Interviewer: The target is SdhE, an FAD assembly factor from Comamonadaceae. Its sequence, possibly a single domain, is: MNGFTPSQTCPAPLLDEKSLHMLHWRSRRGLLENDLFIEKFFERYGHSLTTSDADAMTALMNLADNDLLDLVLRRTELQEAMQTPAIQKVLEMLRESRPQS

The starting design is a 65-residue minibinder: QSRSLSEKKKEKKQFRKESRRYERNIKRYKKEIKSMKLSSSQRKFLMRFLKKMKKFNEKIKKLFL

Predicted starting complex, target first:
């Protein structure tokens, strides 16, 4: 075999511990309700987040607090500019992180 | 292009602003919890959550500041 291993097409890498902590810390919001489901999200998924997940989470964390809450409570859906598979995936993970009610 | 020392200073200043906002949010949440009509168990849960937030913010400050 004269060469390389197969092409270096890798899935998005997992966040390292430092990047995970920074993402978690930056993901705090101005509403207590949001910060509760965000905390559950990191507890549940933090060890499996990739850099792609982090970019999607960052996009969602740029929403206004009430818009984010409405999305997570399934009162609204993502606007067209945000309707990518990556963002929808992380939104569903946040929706799974709601407190049981 | 490499970032200048001036740009690195601005990033650290922004980080400190975000950390102070985190602290202000914890203080505000404490006041909100005090004014809410909550059961004893609900209040205890929320106060434990705020303690966890405070400890995490202190951990982040030690790691990055």

Where does it sit?

Designer: Two binder helices lie against a stretch running roughly from target K18 to E39, where a loop, R28 to L31, joins helical segments. Every structure and every change in binding here is predicted rather than measured.

Interviewer: The first trial is Y29→I + N57→L. In the binder's first helix, Y29 packs along target G30, L31, L32 and D35, hydrogen-bonding to D35 and the backbone of R29 and L31. In the second, N57 hydrogen-bonds to target W25. Should I worry about wrecking binding?

Designer: Yes, it is predicted to worsen greatly, and the starting design stays the parent, the best so far on which each trial builds. No reliable pose emerges. Lost hydrogen bonds may matter, but neither substitution can be blamed individually.

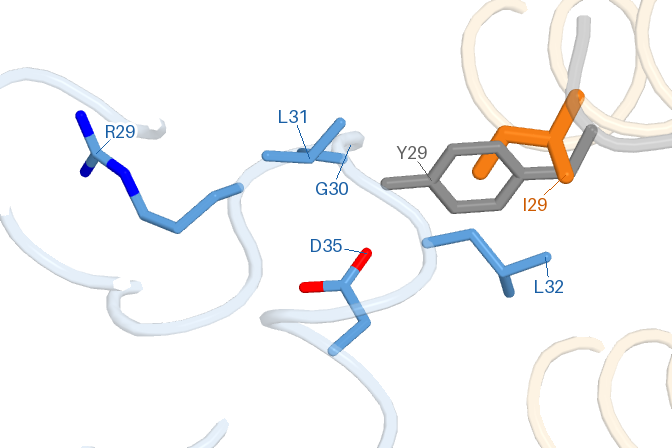
Y29→I, with the old side chain gray, the new one orange, and target R29, G30, L31, L32 and D35 blue. The close-ups each come from a single predicted structure, whose polar contacts are dashed; the text counts only contacts that most of the models share.

Interviewer: Binder F56, in the second helix, rests against target H21, H24 and W25. Gain, loss or no change from F56→Q?

Designer: Essentially no predicted change, so the parent stays. Glutamine still packs against target H24 and forms hydrogen bonds to H24 and R28, while binder F49 and M53 gain contact with that arginine. These additions may offset the lost aromatic packing.

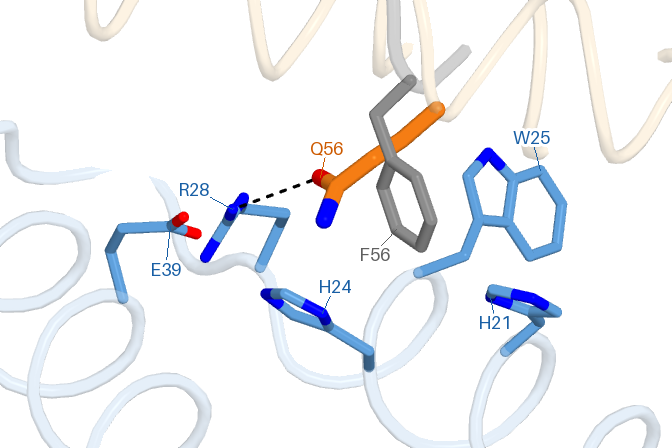
F56→Q among target H21, H24, W25, R28 and E39.

Interviewer: Binder E18, in the first helix, lies against target W25. Does E18→A favour binding or disfavour it?

Designer: The prediction strongly disfavours it. Alanine still touches W25, so the local contacts don't explain the drop. Farther away, binder K52 loses its salt bridge to target E39. Glutamate's negative charge may suit this arginine-rich part of the target.

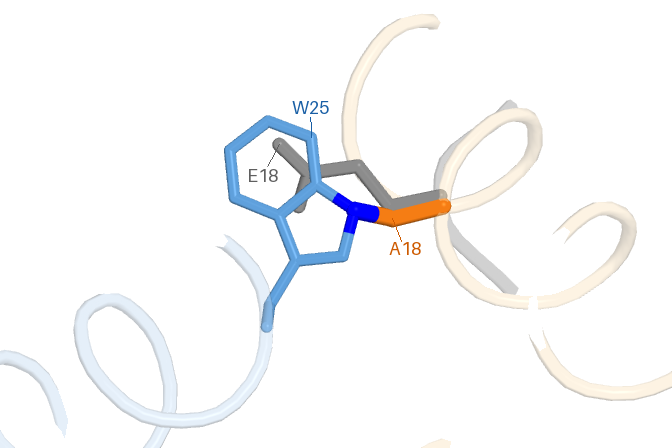
E18→A beside target W25, with the old binder laid onto the new pose.

Interviewer: Binder S19, in the first helix, touches target W25, and F49, in the second, covers target L32, D35, L36 and E39. With S19→D + F49→T, should we expect improvement?

Designer: No, expect a decline. Aspartate makes no lasting contact, and threonine only grazes target L36 and E39. Binder M53 picks up target D35 and E39, but binder F15 loses target M22 and binder Y22 loses target W25. Thinner packing is a likely cause, though either substitution could contribute.

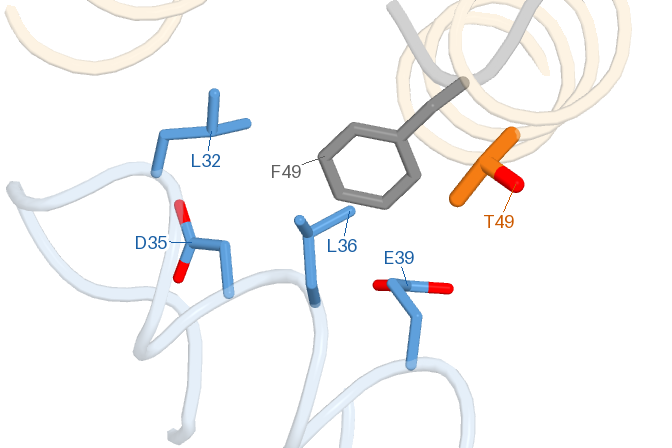
F49→T facing target L32, D35, L36 and E39.

Interviewer: Next is Y22→R + F56→V. Binder Y22, in the first helix, lies against target W25 and R28, and binder F56 against target H21, H24 and W25. I'm worried for binding. Should I be?

Designer: Yes, a large loss is predicted, with no dependable placement of the binder. Removing both rings around W25 may strip away packing, and the new arginine may be repelled by the target's own. These effects can't be separated here.

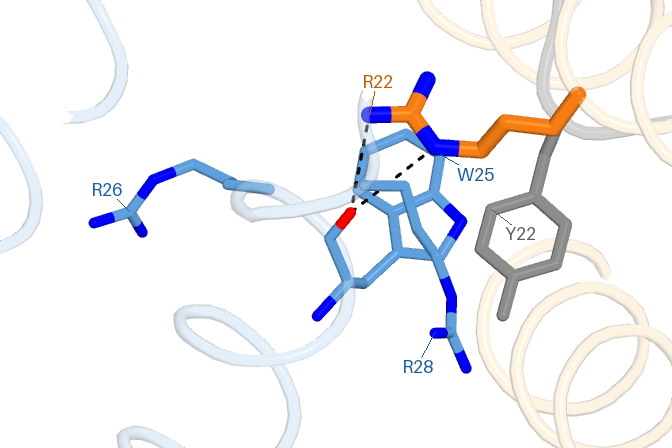
Y22→R near target W25, R26 and R28.

Interviewer: Binder Y29 hydrogen-bonds to the target's loop backbone and D35, and packs across G30 to L32. Is Y29→A a gain, a loss or neither?

Designer: A large predicted loss. Alanine just brushes target L32, and binder R28 loses its hydrogen bond to the backbone of target G30. A methyl group is probably too small to fill the space beside the loop.

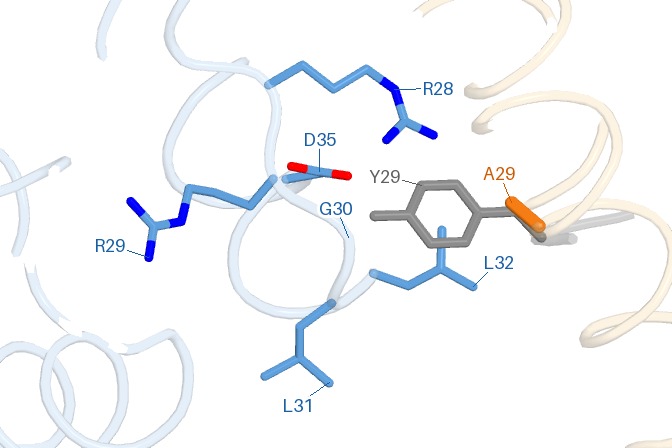
Y29→A beside target R28 through L32, and D35.

Interviewer: Binder F49 spans target L32, D35, L36 and E39. Does F49→D work for binding or against it?

Designer: Heavily against it, as modelled. Aspartate forms a salt bridge with target R28, but the ring's packing disappears, and binder R28 and Y29 lose hydrogen bonds to the backbone of target G30 and L31, respectively. A carboxylate is probably a poor match for a patch of leucines and acids.

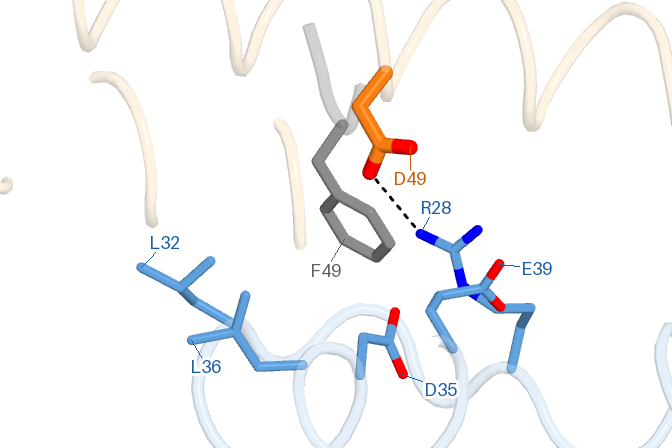
F49→D with target R28, L32, D35, L36 and E39.

Interviewer: If we introduce F49→L, replacing the ring on that same patch, should the binder improve?

Designer: No, expect a steep decline. The pose is too uncertain to read contacts from. Since leucine is also hydrophobic, I infer that the patch needs phenylalanine's size or flat shape as well.

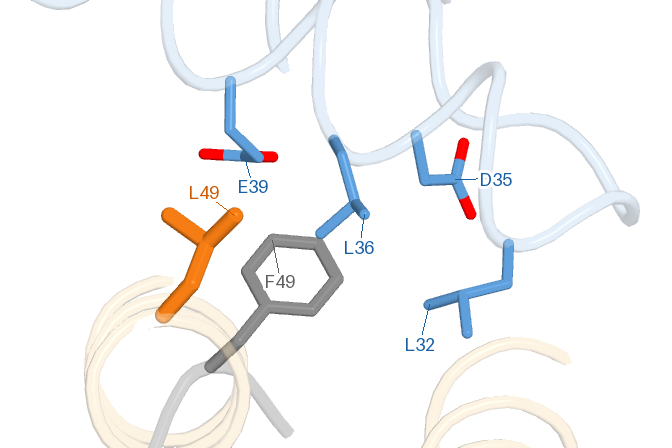
F49→L with target L32, D35, L36 and E39.

Interviewer: Binder N57 hydrogen-bonds to target W25. Should I fear that N57→H will spoil binding?

Designer: No, it seems to leave predicted binding alone. Histidine keeps a hydrogen bond to W25 and adds packing against it, so it plausibly does the same polar job. With no clear advantage, it isn't carried forward.

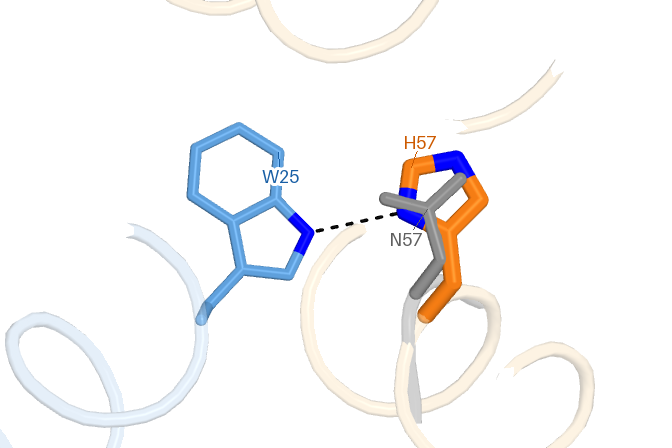
N57→H next to target W25.

Interviewer: Back to binder E18, which leans on target W25. Gain, loss or no change from E18→Y?

Designer: A computed loss. Tyrosine packs against both target W25 and R26, while the salt bridge from binder K52 to target E39 disappears. Both a small and a large neutral replacement fare worse, which suggests that glutamate's charge matters.

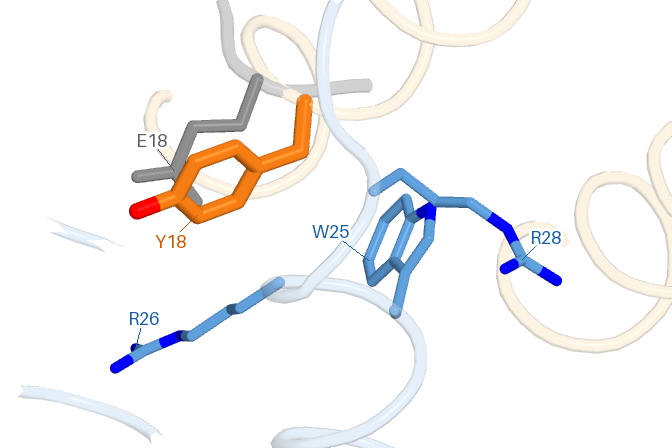
E18→Y alongside target W25, R26 and R28.

Interviewer: Binder F15, in the first helix, contacts target M22 and W25. Does F15→Q favour binding or disfavour it?

Designer: Neither, the prediction suggests, and the parent is unchanged. Glutamine only skims those residues, while binder L65 gains contact with target W25. That may compensate, or the ring may contribute little to begin with.

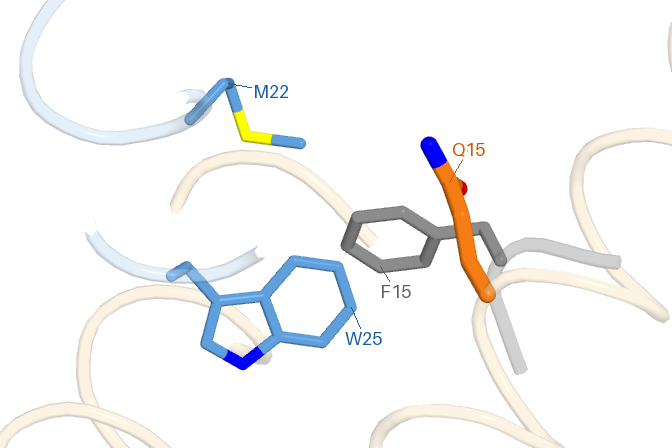
F15→Q near target M22 and W25.

Interviewer: Binder F45 and L46, in the second helix, both meet target L36. Would you expect F45→V + L46→A to improve things?

Designer: No, I'd expect a large decline. Neither smaller side chain stays in touch with the target. They probably no longer reach L36, removing hydrophobic cover at this end of the interface, though each one's share is unknown.

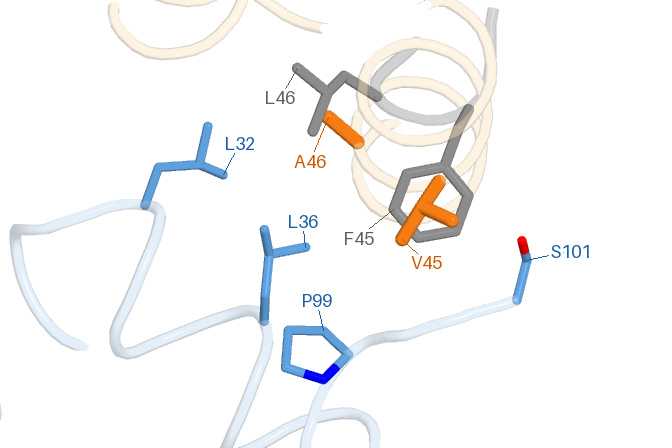
F45→V + L46→A with target L32, L36, P99 and S101.

Interviewer: Binder R21, in the first helix, sits near the like charge of target R29, and binder L46 touches target L36. Should I worry about R21→D + L46→N?

Designer: Yes, binding is predicted to be much worse, and there is no trustworthy pose. Aspartate could in principle relieve repulsion, while asparagine puts a polar group beside a leucine. I suspect the latter hurts, but the pair doesn't establish that.

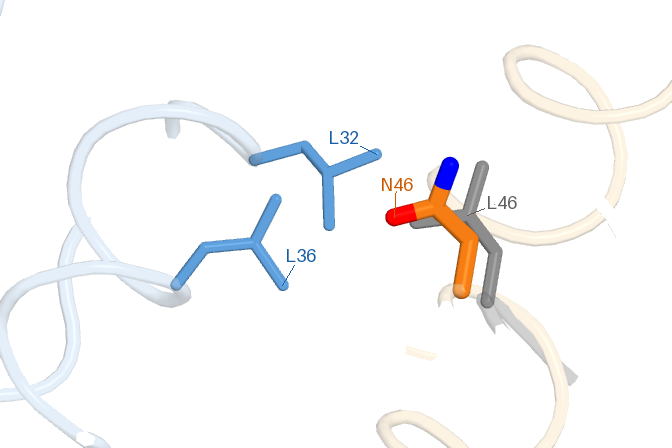
L46→N near target L32 and L36.

Interviewer: Now F49→Y + F56→Q. The first ring covers target L32, D35, L36 and E39, and the second meets target H21, H24 and W25. Gain, loss or no change?

Designer: A large modelled loss. Tyrosine keeps those neighbours, reaches target R28 and hydrogen-bonds to target D35. Glutamine again bonds to target H24 and R28. Because F56→Q alone is about neutral, suspicion falls on tyrosine or the combination. The contacts don't explain the loss, though burying a hydroxyl may cost more than its bond repays.

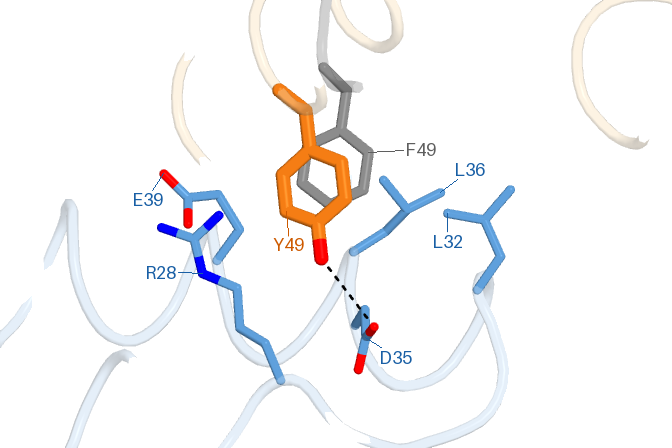
F49→Y among target R28, L32, D35, L36 and E39.

Interviewer: Binder M53, in the second helix, makes only glancing contact with target D35. Does M53→L help binding or hinder it?

Designer: It is predicted to help, and this design becomes the parent. Leucine packs against target R28 and E39, perhaps because its branched shape fits their side-chain carbons better. Binder N57 switches its hydrogen bond from target W25 to R28, while binder E18 bonds to W25 and binder Y22 to that tryptophan's backbone. Binder R21 no longer crowds target R29. The salt bridge from binder K52 to target E39 is lost, so it seems dispensable.

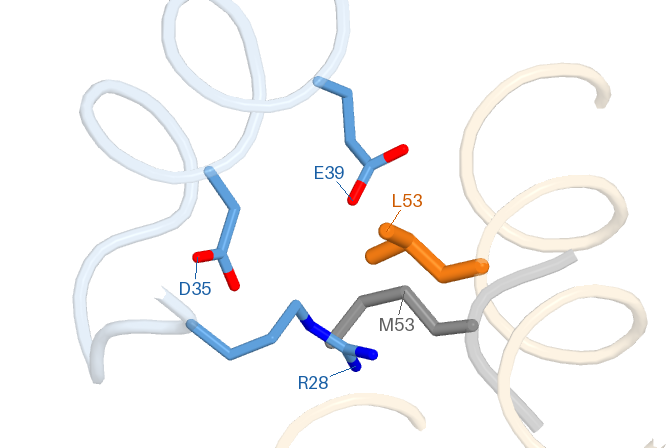
M53→L beside target R28, D35 and E39.

Interviewer: In this parent, binder Y29 retains its packing and hydrogen bonds around the target loop and D35, and binder N57 touches target W25 and bonds to target R28. If we introduce Y29→I + N57→D, should we expect improvement?

Designer: Yes, improvement is expected, and both are carried forward. Isoleucine gives up tyrosine's hydrogen bonds but packs against target G30, L32 and D35. Aspartate hydrogen-bonds to target W25, which loses its bonds to binder E18 and Y22. Binder R21 and N25 now bond to the backbone of target R28, with N25 shifting over from that of target R29.

Isoleucine may supply bulk that alanine lacks, and aspartate may suit the indole NH. The large predicted loss with Y29→I + N57→L involves a different partner and parent, so context seems to matter, and neither substitution earns the credit alone.

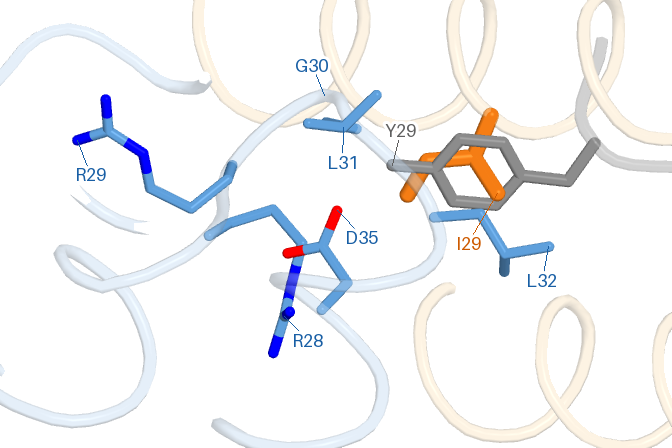
Y29→I against target R28 through L32, and D35.

Interviewer: Which design is best overall?

Designer: The one carrying Y29→I + M53→L + N57→D. It is predicted to bind far better than the start, and its interface is modelled with confidence. Its sequence is: QSRSLSEKKKEKKQFRKESRRYERNIKRIKKEIKSMKLSSSQRKFLMRFLKKLKKFDEKIKKLFL

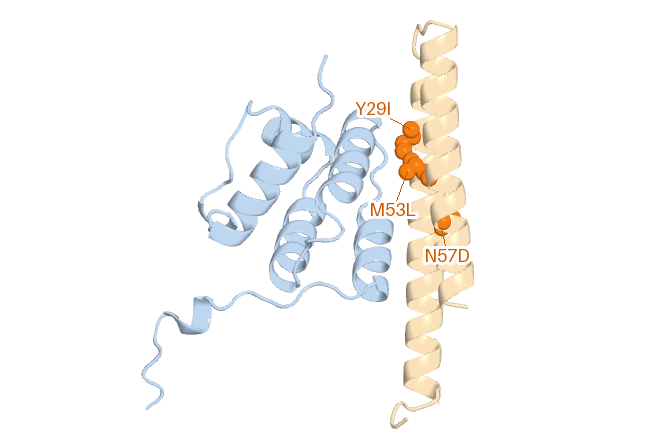
The final complex, with the target pale blue, the binder pale orange, and the side chains from Y29→I + M53→L + N57→D as orange spheres.

Interviewer: What does this target want from a binder?

Designer: The predictions favour surrounding target W25, here with binder F15, E18, S19, Y22, F56 and I60, plus a hydrogen-bonding side chain at 57. Glutamine is tolerated at 15 or 56. An acid is preferred at 18, which forms a salt bridge with target R26 in the final model.

Along the target loop, they favour polar side chains at binder 21 and 25 to reach the backbone, and a substantial side chain at 29. Across target L32 to E39, they favour phenylalanine at binder 49, leucine at 53 and probably large hydrophobic residues at 45 and 46. Leucine at 53 is the only predicted gain traced to a single substitution.

They argue against neutralising binder E18, cutting 29 down to alanine, shrinking 45 and 46 together, or removing the rings at 22 and 56 together. Every design that replaces binder F49 is predicted to bind worse, even when it gains a salt bridge or a hydrogen bond.